Designing a nanobody against a DUF968 protein

A tyrosine, set in a helix with a phenylalanine beside it, stands out at this site on a DUF968 domain-containing protein from Flavobacteriaceae. The site combines helical surface with a loop, and the binder is a 124-residue nanobody. Every structure and every change in binding described here is computed, and none is measured.

Target sequence: MKEKRIQSRKHLEFVCSLDCCIKDISCQGPIQAHHLLKPWIGSRGMGMRADDRNAIPLCFYHHAQLHTKYGNEERFFERYFRSPDYGRKLAASLWKKNN

Starting nanobody: QVQLVESGGGLVQAGGSLRLSCAASERISSLNATGWFRQAPGKEREFVAAIIKLGDVTDYADSVKGRFTISRDNNKNTISLQMNSLKPEDTAVYYCAAGSGYTRVGIAEFYSHWGQGTQVTVSS

Co-folded model of the target and the binder:
């Protein structure tokens, strides 16, 4: 049986209520739910983003920085966390904590 | 000011186990990053493990992965380090630390509060 994509407005609201996962002096703007480009669970179809279990909190500044400056999610997380898979670990932990 | 007090250090045989605890003077749920560092004589202080409030995500130095486990207990208001399969190379003073950021948890300069240290000695 193929795993169903999960959509959860409640979970996204929870994620958006958290601090930016970078939480440094450069943080600015509202917290957004960033869906991981390389998900920890489920798969991405052509042209689809990962489902809501793969959301992490990023402020407007760092969310934009990920897409415009780095263009590579793993480089972004390695830059900030010593770990290219940090986002996957965080998303998994947040989903399990909220469910 | 946050005060941190380590306990649980001591002398242990190689291959043995030891559990360090760190008691905080304020609620650990308000501490954004907490971790353990260690310093052997004549060496620089080195990162051991950290746990980040956001998601309780953990990070470990490569030298301790699979052997050490960091955890938080909000009810007991402690941060713990379970150390298994201890080696003589693990001999050091172990320090508990806390900081306000979520990034760069392996860099001592980003931690603002430190305990006094507890000695761990692993005999061969």
């Amino acid at each position: 049986m193929k795993e169903k994509r999960i959509q959860s407005r409640k979970h996204l609201e929870f994620v958006c209520s958290l601090d930016c996962c970078i939480k440094d002096i450069s943080c600015q703007g509202p917290i957004q739910a960033h869906h991981l480009l390389k998900p920890w669970i489920g798969s991405r179809g052509m042209g689809m983003r990962a489902d809501d279990r793969n959301a992490i909190p990023l402020c407007f500044y760092h969310h934009a920085q990920l897409h415009t400056k780095y263009g590579n999610e793993e480089r972004f997380f390695e830059r900030y966390f010593r770990s290219p898979d940090y986002g996957r670990k965080l998303a998994a932990s947040l989903w399990k904590k909220n469910n | 000011q946050v005060q941190l007090v380590e306990s649980g250090g001591g002398l242990v045989q190689a291959g043995g186990s030891l559990r360090l605890s760190c008691a905080a003077s304020e609620r650990i749920s308000s501490l954004n990053a907490t971790g353990w560092f260690r310093q052997a004589p004549g060496k620089e202080r080195e990162f051991v493990a950290a746990i980040i409030k956001l998601g309780d995500v953990t990070d470990y130095a490569d030298s301790v992965k699979g052997r050490f486990t960091i955890s938080r207990d909000n009810n007991k208001n402690t941060i713990s380090l379970q150390m298994n399969s201890l080696k003589p190379e693990d001999t050091a003073v172990y320090y508990c630390a806390a900081g306000s950021g979520y990034t760069r948890v392996g860099i001592a300069e980003f931690y603002s509060h430190w305990g006094q240290g507890t000695q761990v000695t692993v005999s061969s």

Numbering runs sequentially along each chain and follows no antibody scheme. All substitutions are in the nanobody, whose binding loops include CDR2 and CDR3. Each mutant is made from, and compared with, the best design so far, called the baseline.

What happens when CDR3 takes both G101Y and R104L?

Result: The mutant ranks worse. In the baseline, Gly101 has no steady contact, while Arg104 forms a backbone hydrogen bond with the target's Tyr80 and lies near the like-charged Arg79. The mutant cannot be placed reliably on the target, and this pairing does not reveal which substitution is responsible.

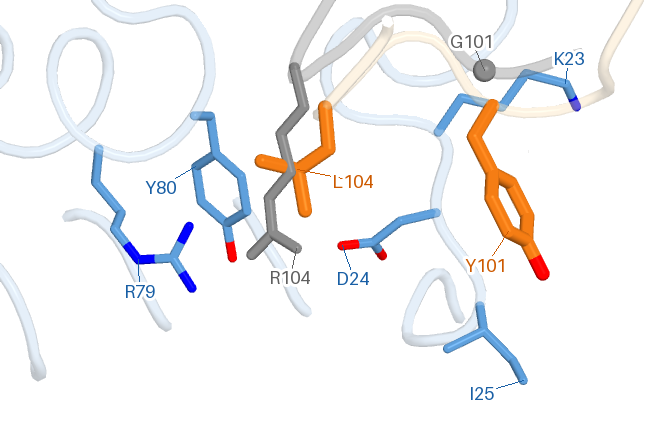
G101Y and R104L near the target's Lys23, Asp24, Ile25, Arg79 and Tyr80, with old side chains gray, new ones orange and target residues blue. Only one of the repeated predictions is pictured each time, with dashes for its possible hydrogen bonds; the description keeps to bonds found in a majority of the models.

How does G101Y fare alone?

Result: It scores below the baseline, again without a dependable pose. Glycine has no lasting contact to lose, so the contacts offer no explanation. A bulky ring may be hard to accommodate in the loop as it stands.

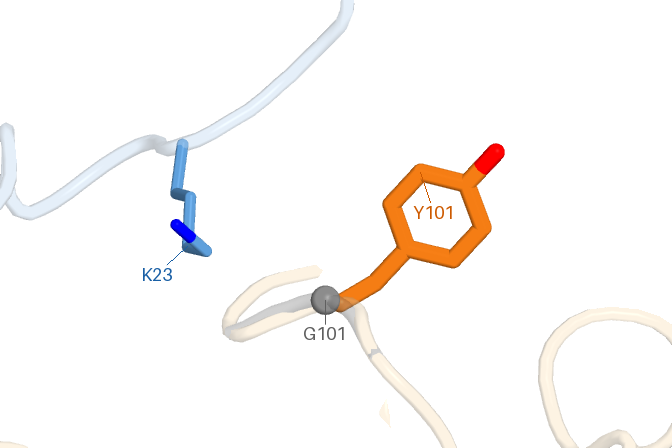
G101Y beside the target's Lys23.

Does it matter if V57A shortens a side chain in CDR2?

Result: The mutant ranks far worse. Val57 rests against the target's helical Tyr86, Lys89 and Leu90, and with alanine the binder's position becomes uncertain. The two missing methyl groups probably supply important nonpolar packing.

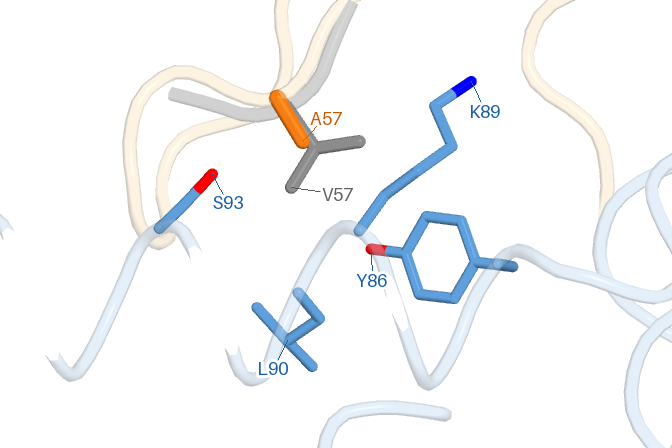
V57A, overlaid on the baseline pose, with the target's Tyr86, Lys89, Leu90 and Ser93.

And L54G, in the same loop?

Result: Binding is predicted to be much weaker. Leu54 touches the target's Leu18, Cys21 and Leu90, spanning loop and helix. Glycine likely leaves that hydrophobic patch unfilled, and no convincing pose emerges.

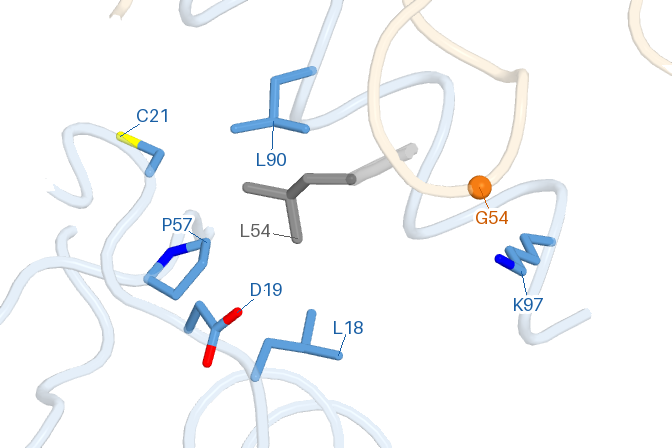
L54G, overlaid on the baseline pose, with the target's Leu18, Asp19, Cys21, Pro57, Leu90 and Lys97.

What does exchanging one aromatic for another, Y102W, do in CDR3?

Result: The substitution is computed to be unfavorable. Tyr102 hydrogen-bonds to the target's Asp19 and lies against Asp19, Cys21 and Lys23. Tryptophan is larger and lacks the hydroxyl, and either difference could explain why the mutant has no reliable pose.

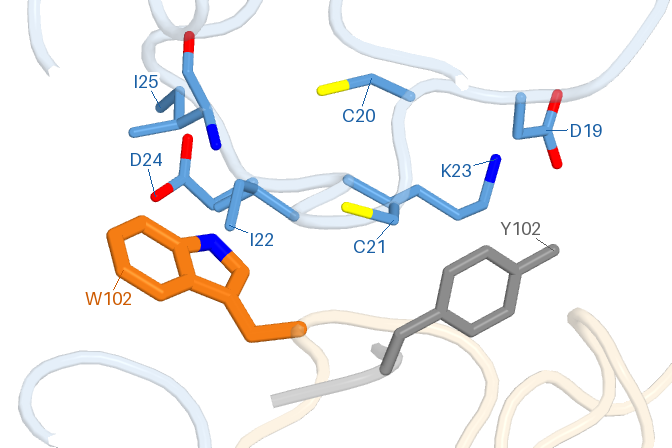
Y102W, overlaid on the baseline pose, along the target's loop from Asp19 to Ile25.

What about T103A, one position along?

Result: The mutant ranks about level with the baseline, which stays unchanged. Thr103 contacts the target's Ile22, Tyr80 and Phe81, and alanine keeps the aromatics but loses Ile22. Elsewhere, the binder's Asn32 reaches the target's Lys23, while Val57 slips off Lys89. These gains and losses may cancel.

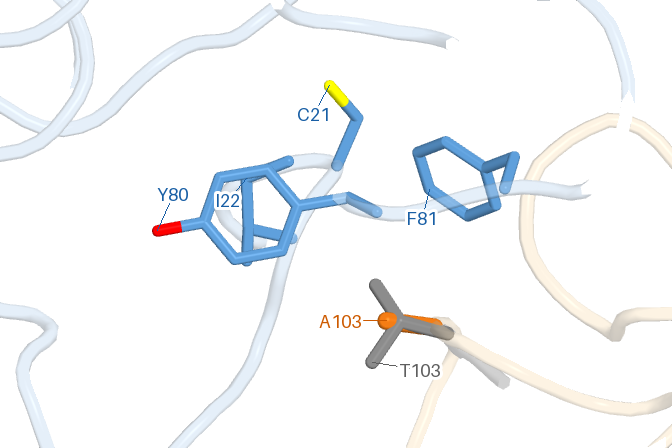
T103A with the target's Cys21, Ile22, Tyr80 and Phe81.

How does a negative charge in CDR2, from I52D, affect the design?

Result: It scores far below the baseline. Ile52 leans on the target's Tyr86, whereas the aspartate mutant has no trustworthy placement. A carboxylate is costly to take out of water, and an aromatic face probably offers little in return.

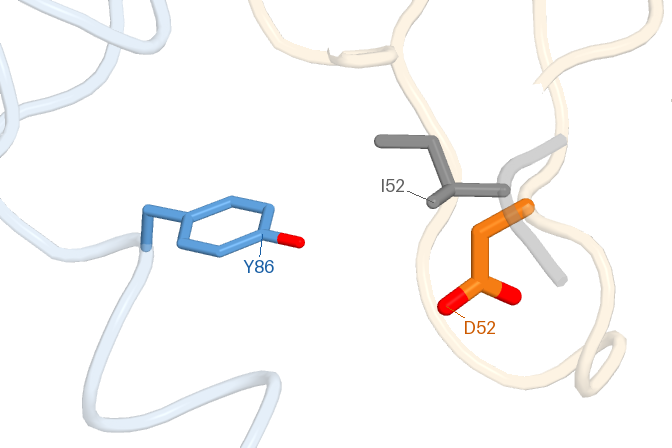
I52D, overlaid on the baseline pose, with the target's Tyr86.

What if V57F enlarges that CDR2 valine?

Result: The mutant is predicted to bind more weakly. Valine's fit against the target's Tyr86, Lys89 and Leu90 gives way to an uncertain pose. Since alanine also fares poorly, the space seems to suit a medium-sized side chain.

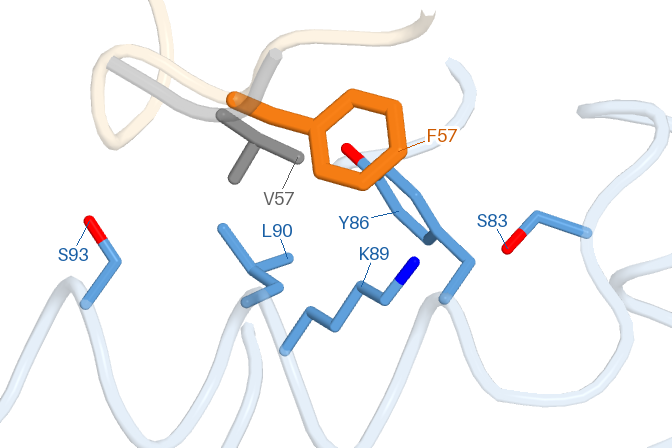
V57F with the target's Ser83, Tyr86, Lys89, Leu90 and Ser93.

What comes of combining G101Y with T103A in CDR3?

Result: The mutant ranks better and becomes the baseline. Where glycine had no steady partner, Tyr101 lies across the target's Lys23, Asp24 and Ile25. Ala103 keeps threonine's contacts with Ile22, Tyr80 and Phe81 and adds a backbone hydrogen bond to Ile22. The binder's Tyr102 gains a backbone bond to Lys23, Arg104 forms a salt bridge with Asp24, and Asn32 meets Lys23, although Val57 loses Lys89.

Neither substitution helps alone, so the gain belongs to the pair. Alanine may let CDR3 settle closer to the target's loop, bringing the new ring within reach.

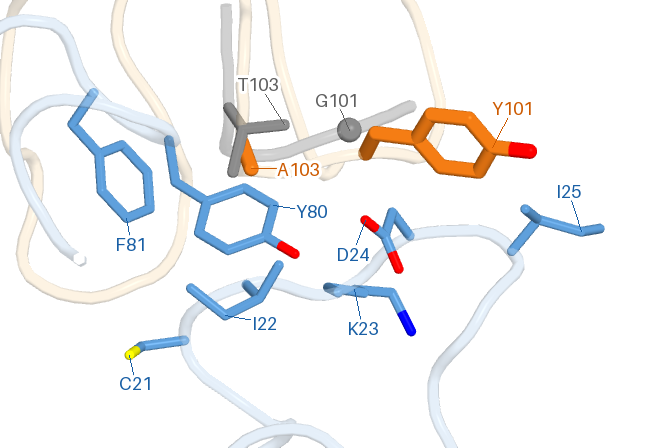
G101Y and T103A with the target's Cys21 to Ile25, Tyr80 and Phe81.

How does the design respond to L54R in CDR2?

Result: The substitution is computed to be strongly unfavorable. In this baseline, Leu54 nestles among the target's Leu18, Cys21, Pro57 and Leu90, but the arginine mutant cannot be positioned with confidence. Taken with the glycine result, this suggests a need for bulk that is nonpolar.

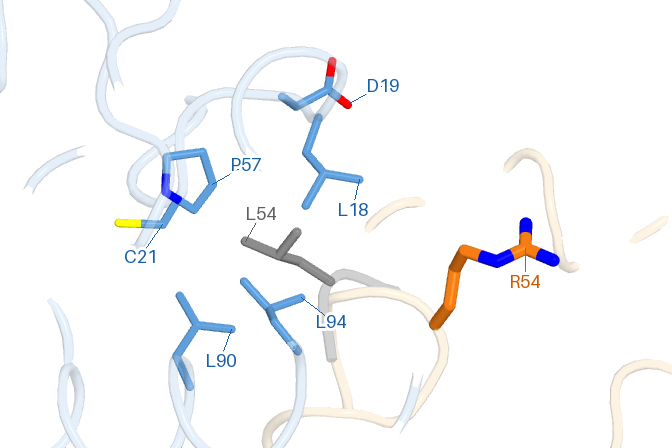
L54R, overlaid on the baseline pose, with the target's Leu18, Asp19, Cys21, Pro57, Leu90 and Leu94.

What is the effect of Y101K in CDR3?

Result: The mutant scores below the baseline. Tyrosine covers the target's Lys23, Asp24 and Ile25, but lysine only grazes Lys23 and forms no salt bridge with Asp24. The binder's Tyr102 loses its packing on Asp19 and its backbone bond to Lys23, and Asp59 loses a salt bridge to the target's Arg82, though Ile52 regains Tyr86. A broad ring seems to steady this region better than a flexible, charged chain.

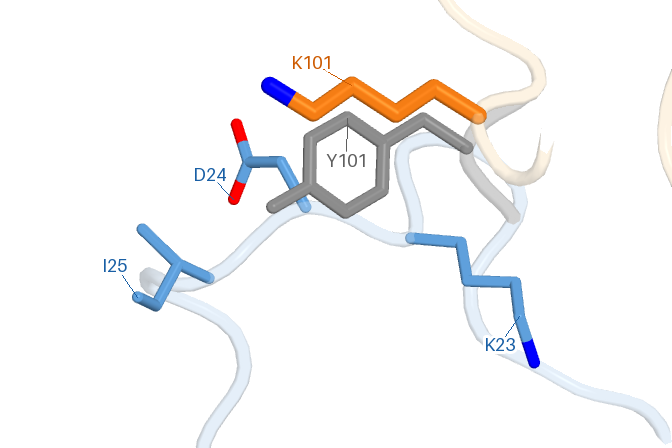
Y101K with the target's Lys23, Asp24 and Ile25.

Does F110R, farther along CDR3, change anything?

Result: The mutant is predicted to bind more tightly and is carried forward. Phe110 has no steady contact, whereas Arg110 forms a salt bridge with the target's Asp24, which the binder's Arg104 gives up. Ile52 also picks up the target's Phe81. Position 110 may be better placed to pair with the acid, although a swap of partners does not fully explain the gain.

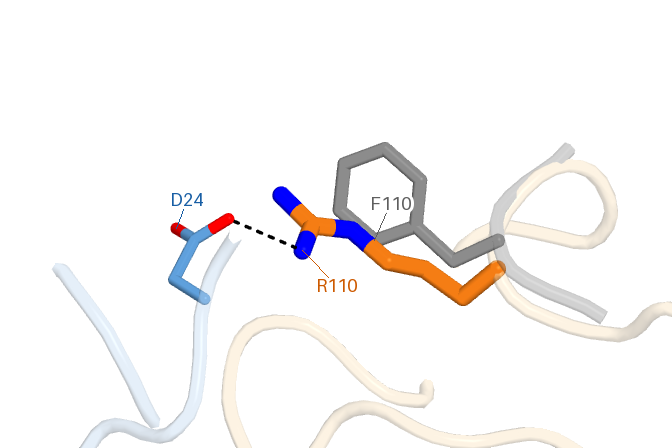
F110R with the target's Asp24.

What happens when V105P puts a proline into CDR3?

Result: It ranks better and becomes the baseline. Val105 has no lasting contact, but Pro105 sits against the target's Phe81, while the binder's Ile52 lets go of that ring. Proline often packs well on aromatics, and it may also stiffen the loop in a useful shape.

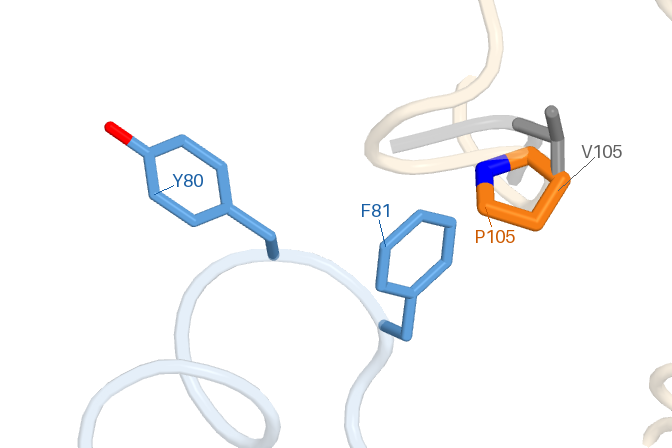
V105P with the target's Tyr80 and Phe81.

What if A103T now restores the original threonine?

Result: The mutant scores far below the baseline. Threonine touches the target's Ile22 and Tyr80, as alanine does, and adds Phe81, but the backbone bond to Ile22 disappears. The binder's Tyr101 also loses Lys23, Asp24 and Ile25. New CDR2 contacts, Leu54 with the target's Pro57 and Thr58 with Lys89, do not make up the difference. This supports the idea that Tyr101 depends on a small residue at 103.

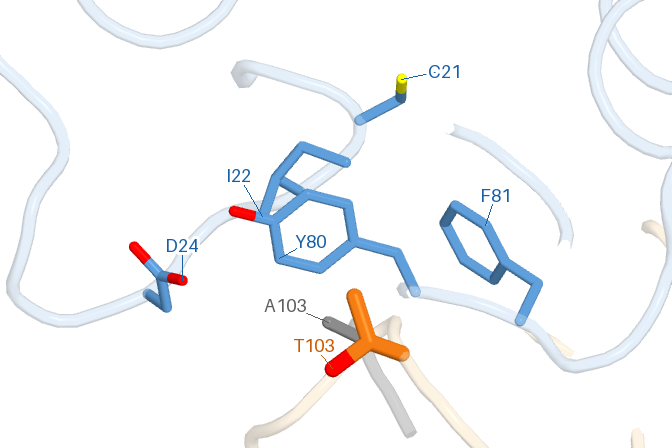
A103T with the target's Cys21, Ile22, Asp24, Tyr80 and Phe81.

How does R104L fare by itself in this CDR3?

Result: Predicted binding is essentially unchanged, and the baseline keeps arginine. Leucine removes the like charge near the target's Arg79 and preserves both the packing and the backbone bond with Tyr80. That repulsion appears to cost little, and the backbone may matter more than the side chain.

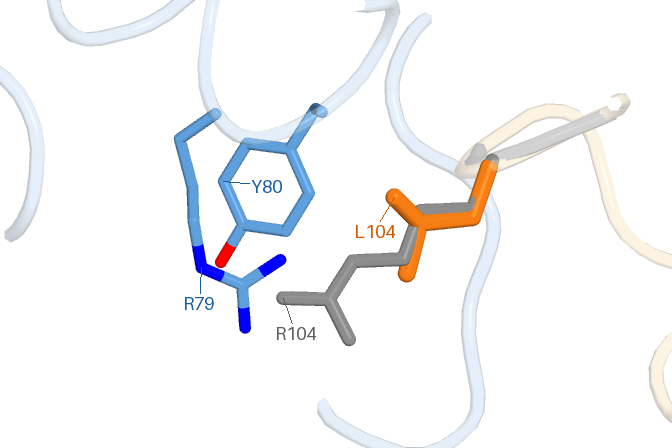
R104L with the target's Arg79 and Tyr80.

What does D59M do in CDR2?

Result: The substitution is computed to be favorable and is kept. Asp59 only brushes the target's Phe81, while Met59 packs against both Phe81 and Tyr86. A flexible, nonpolar chain probably suits these rings better than a short acid.

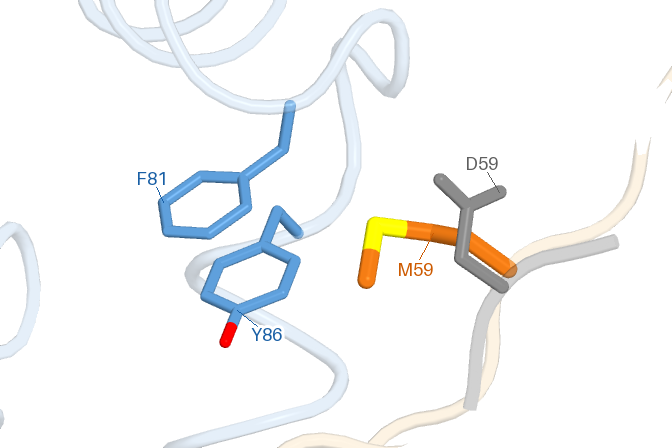
D59M with the target's Phe81 and Tyr86.

The best design carries D59M, G101Y, T103A, V105P and F110R. It ranks far better than the starting nanobody, and its interface is predicted with confidence.

Final nanobody: QVQLVESGGGLVQAGGSLRLSCAASERISSLNATGWFRQAPGKEREFVAAIIKLGDVTMYADSVKGRFTISRDNNKNTISLQMNSLKPEDTAVYYCAAGSYYARPGIAERYSHWGQGTQVTVSS

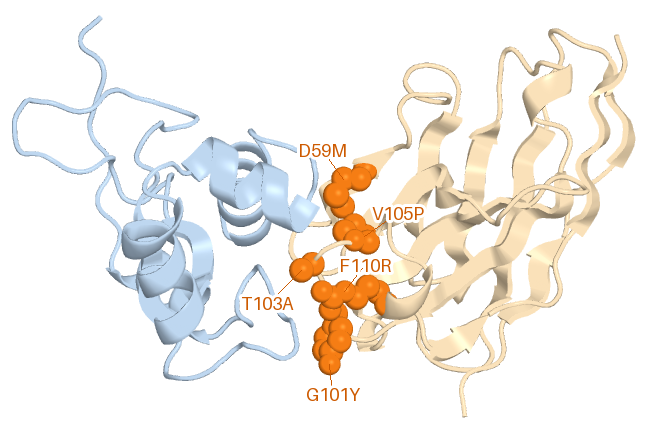
The whole final complex, with the target pale blue, the binder pale orange and side chains that differ from the start as orange spheres.

On the helical side of this target, the predictions favor well-fitted nonpolar side chains. The binder's Leu54 spans the target's Leu18, Cys21 and Leu90, Val57 fits against Tyr86, Lys89 and Leu90, and Met59 and Pro105 cover Phe81. At the edge, the binder's Gly55 hydrogen-bonds to Ser93 and Asp56 pairs with Lys97, though neither position is varied here.

Along the target's loop, the predictions favor tyrosines at 101 and 102 together with alanine at 103, which appears to allow backbone bonds to Ile22 and Lys23. Position 104 bonds to Tyr80 through its backbone and accepts arginine or leucine. Arginine is favored over phenylalanine at 110, but its salt bridge to Asp24 is absent from the final model, so the reason is uncertain.

The predictions argue against aspartate at 52, glycine or arginine at 54, a much smaller or larger residue at 57, lysine at 101 and tryptophan at 102. Above all, they favor choosing positions 101 and 103 together, since tyrosine at 101 helps alongside alanine and fares poorly alongside threonine.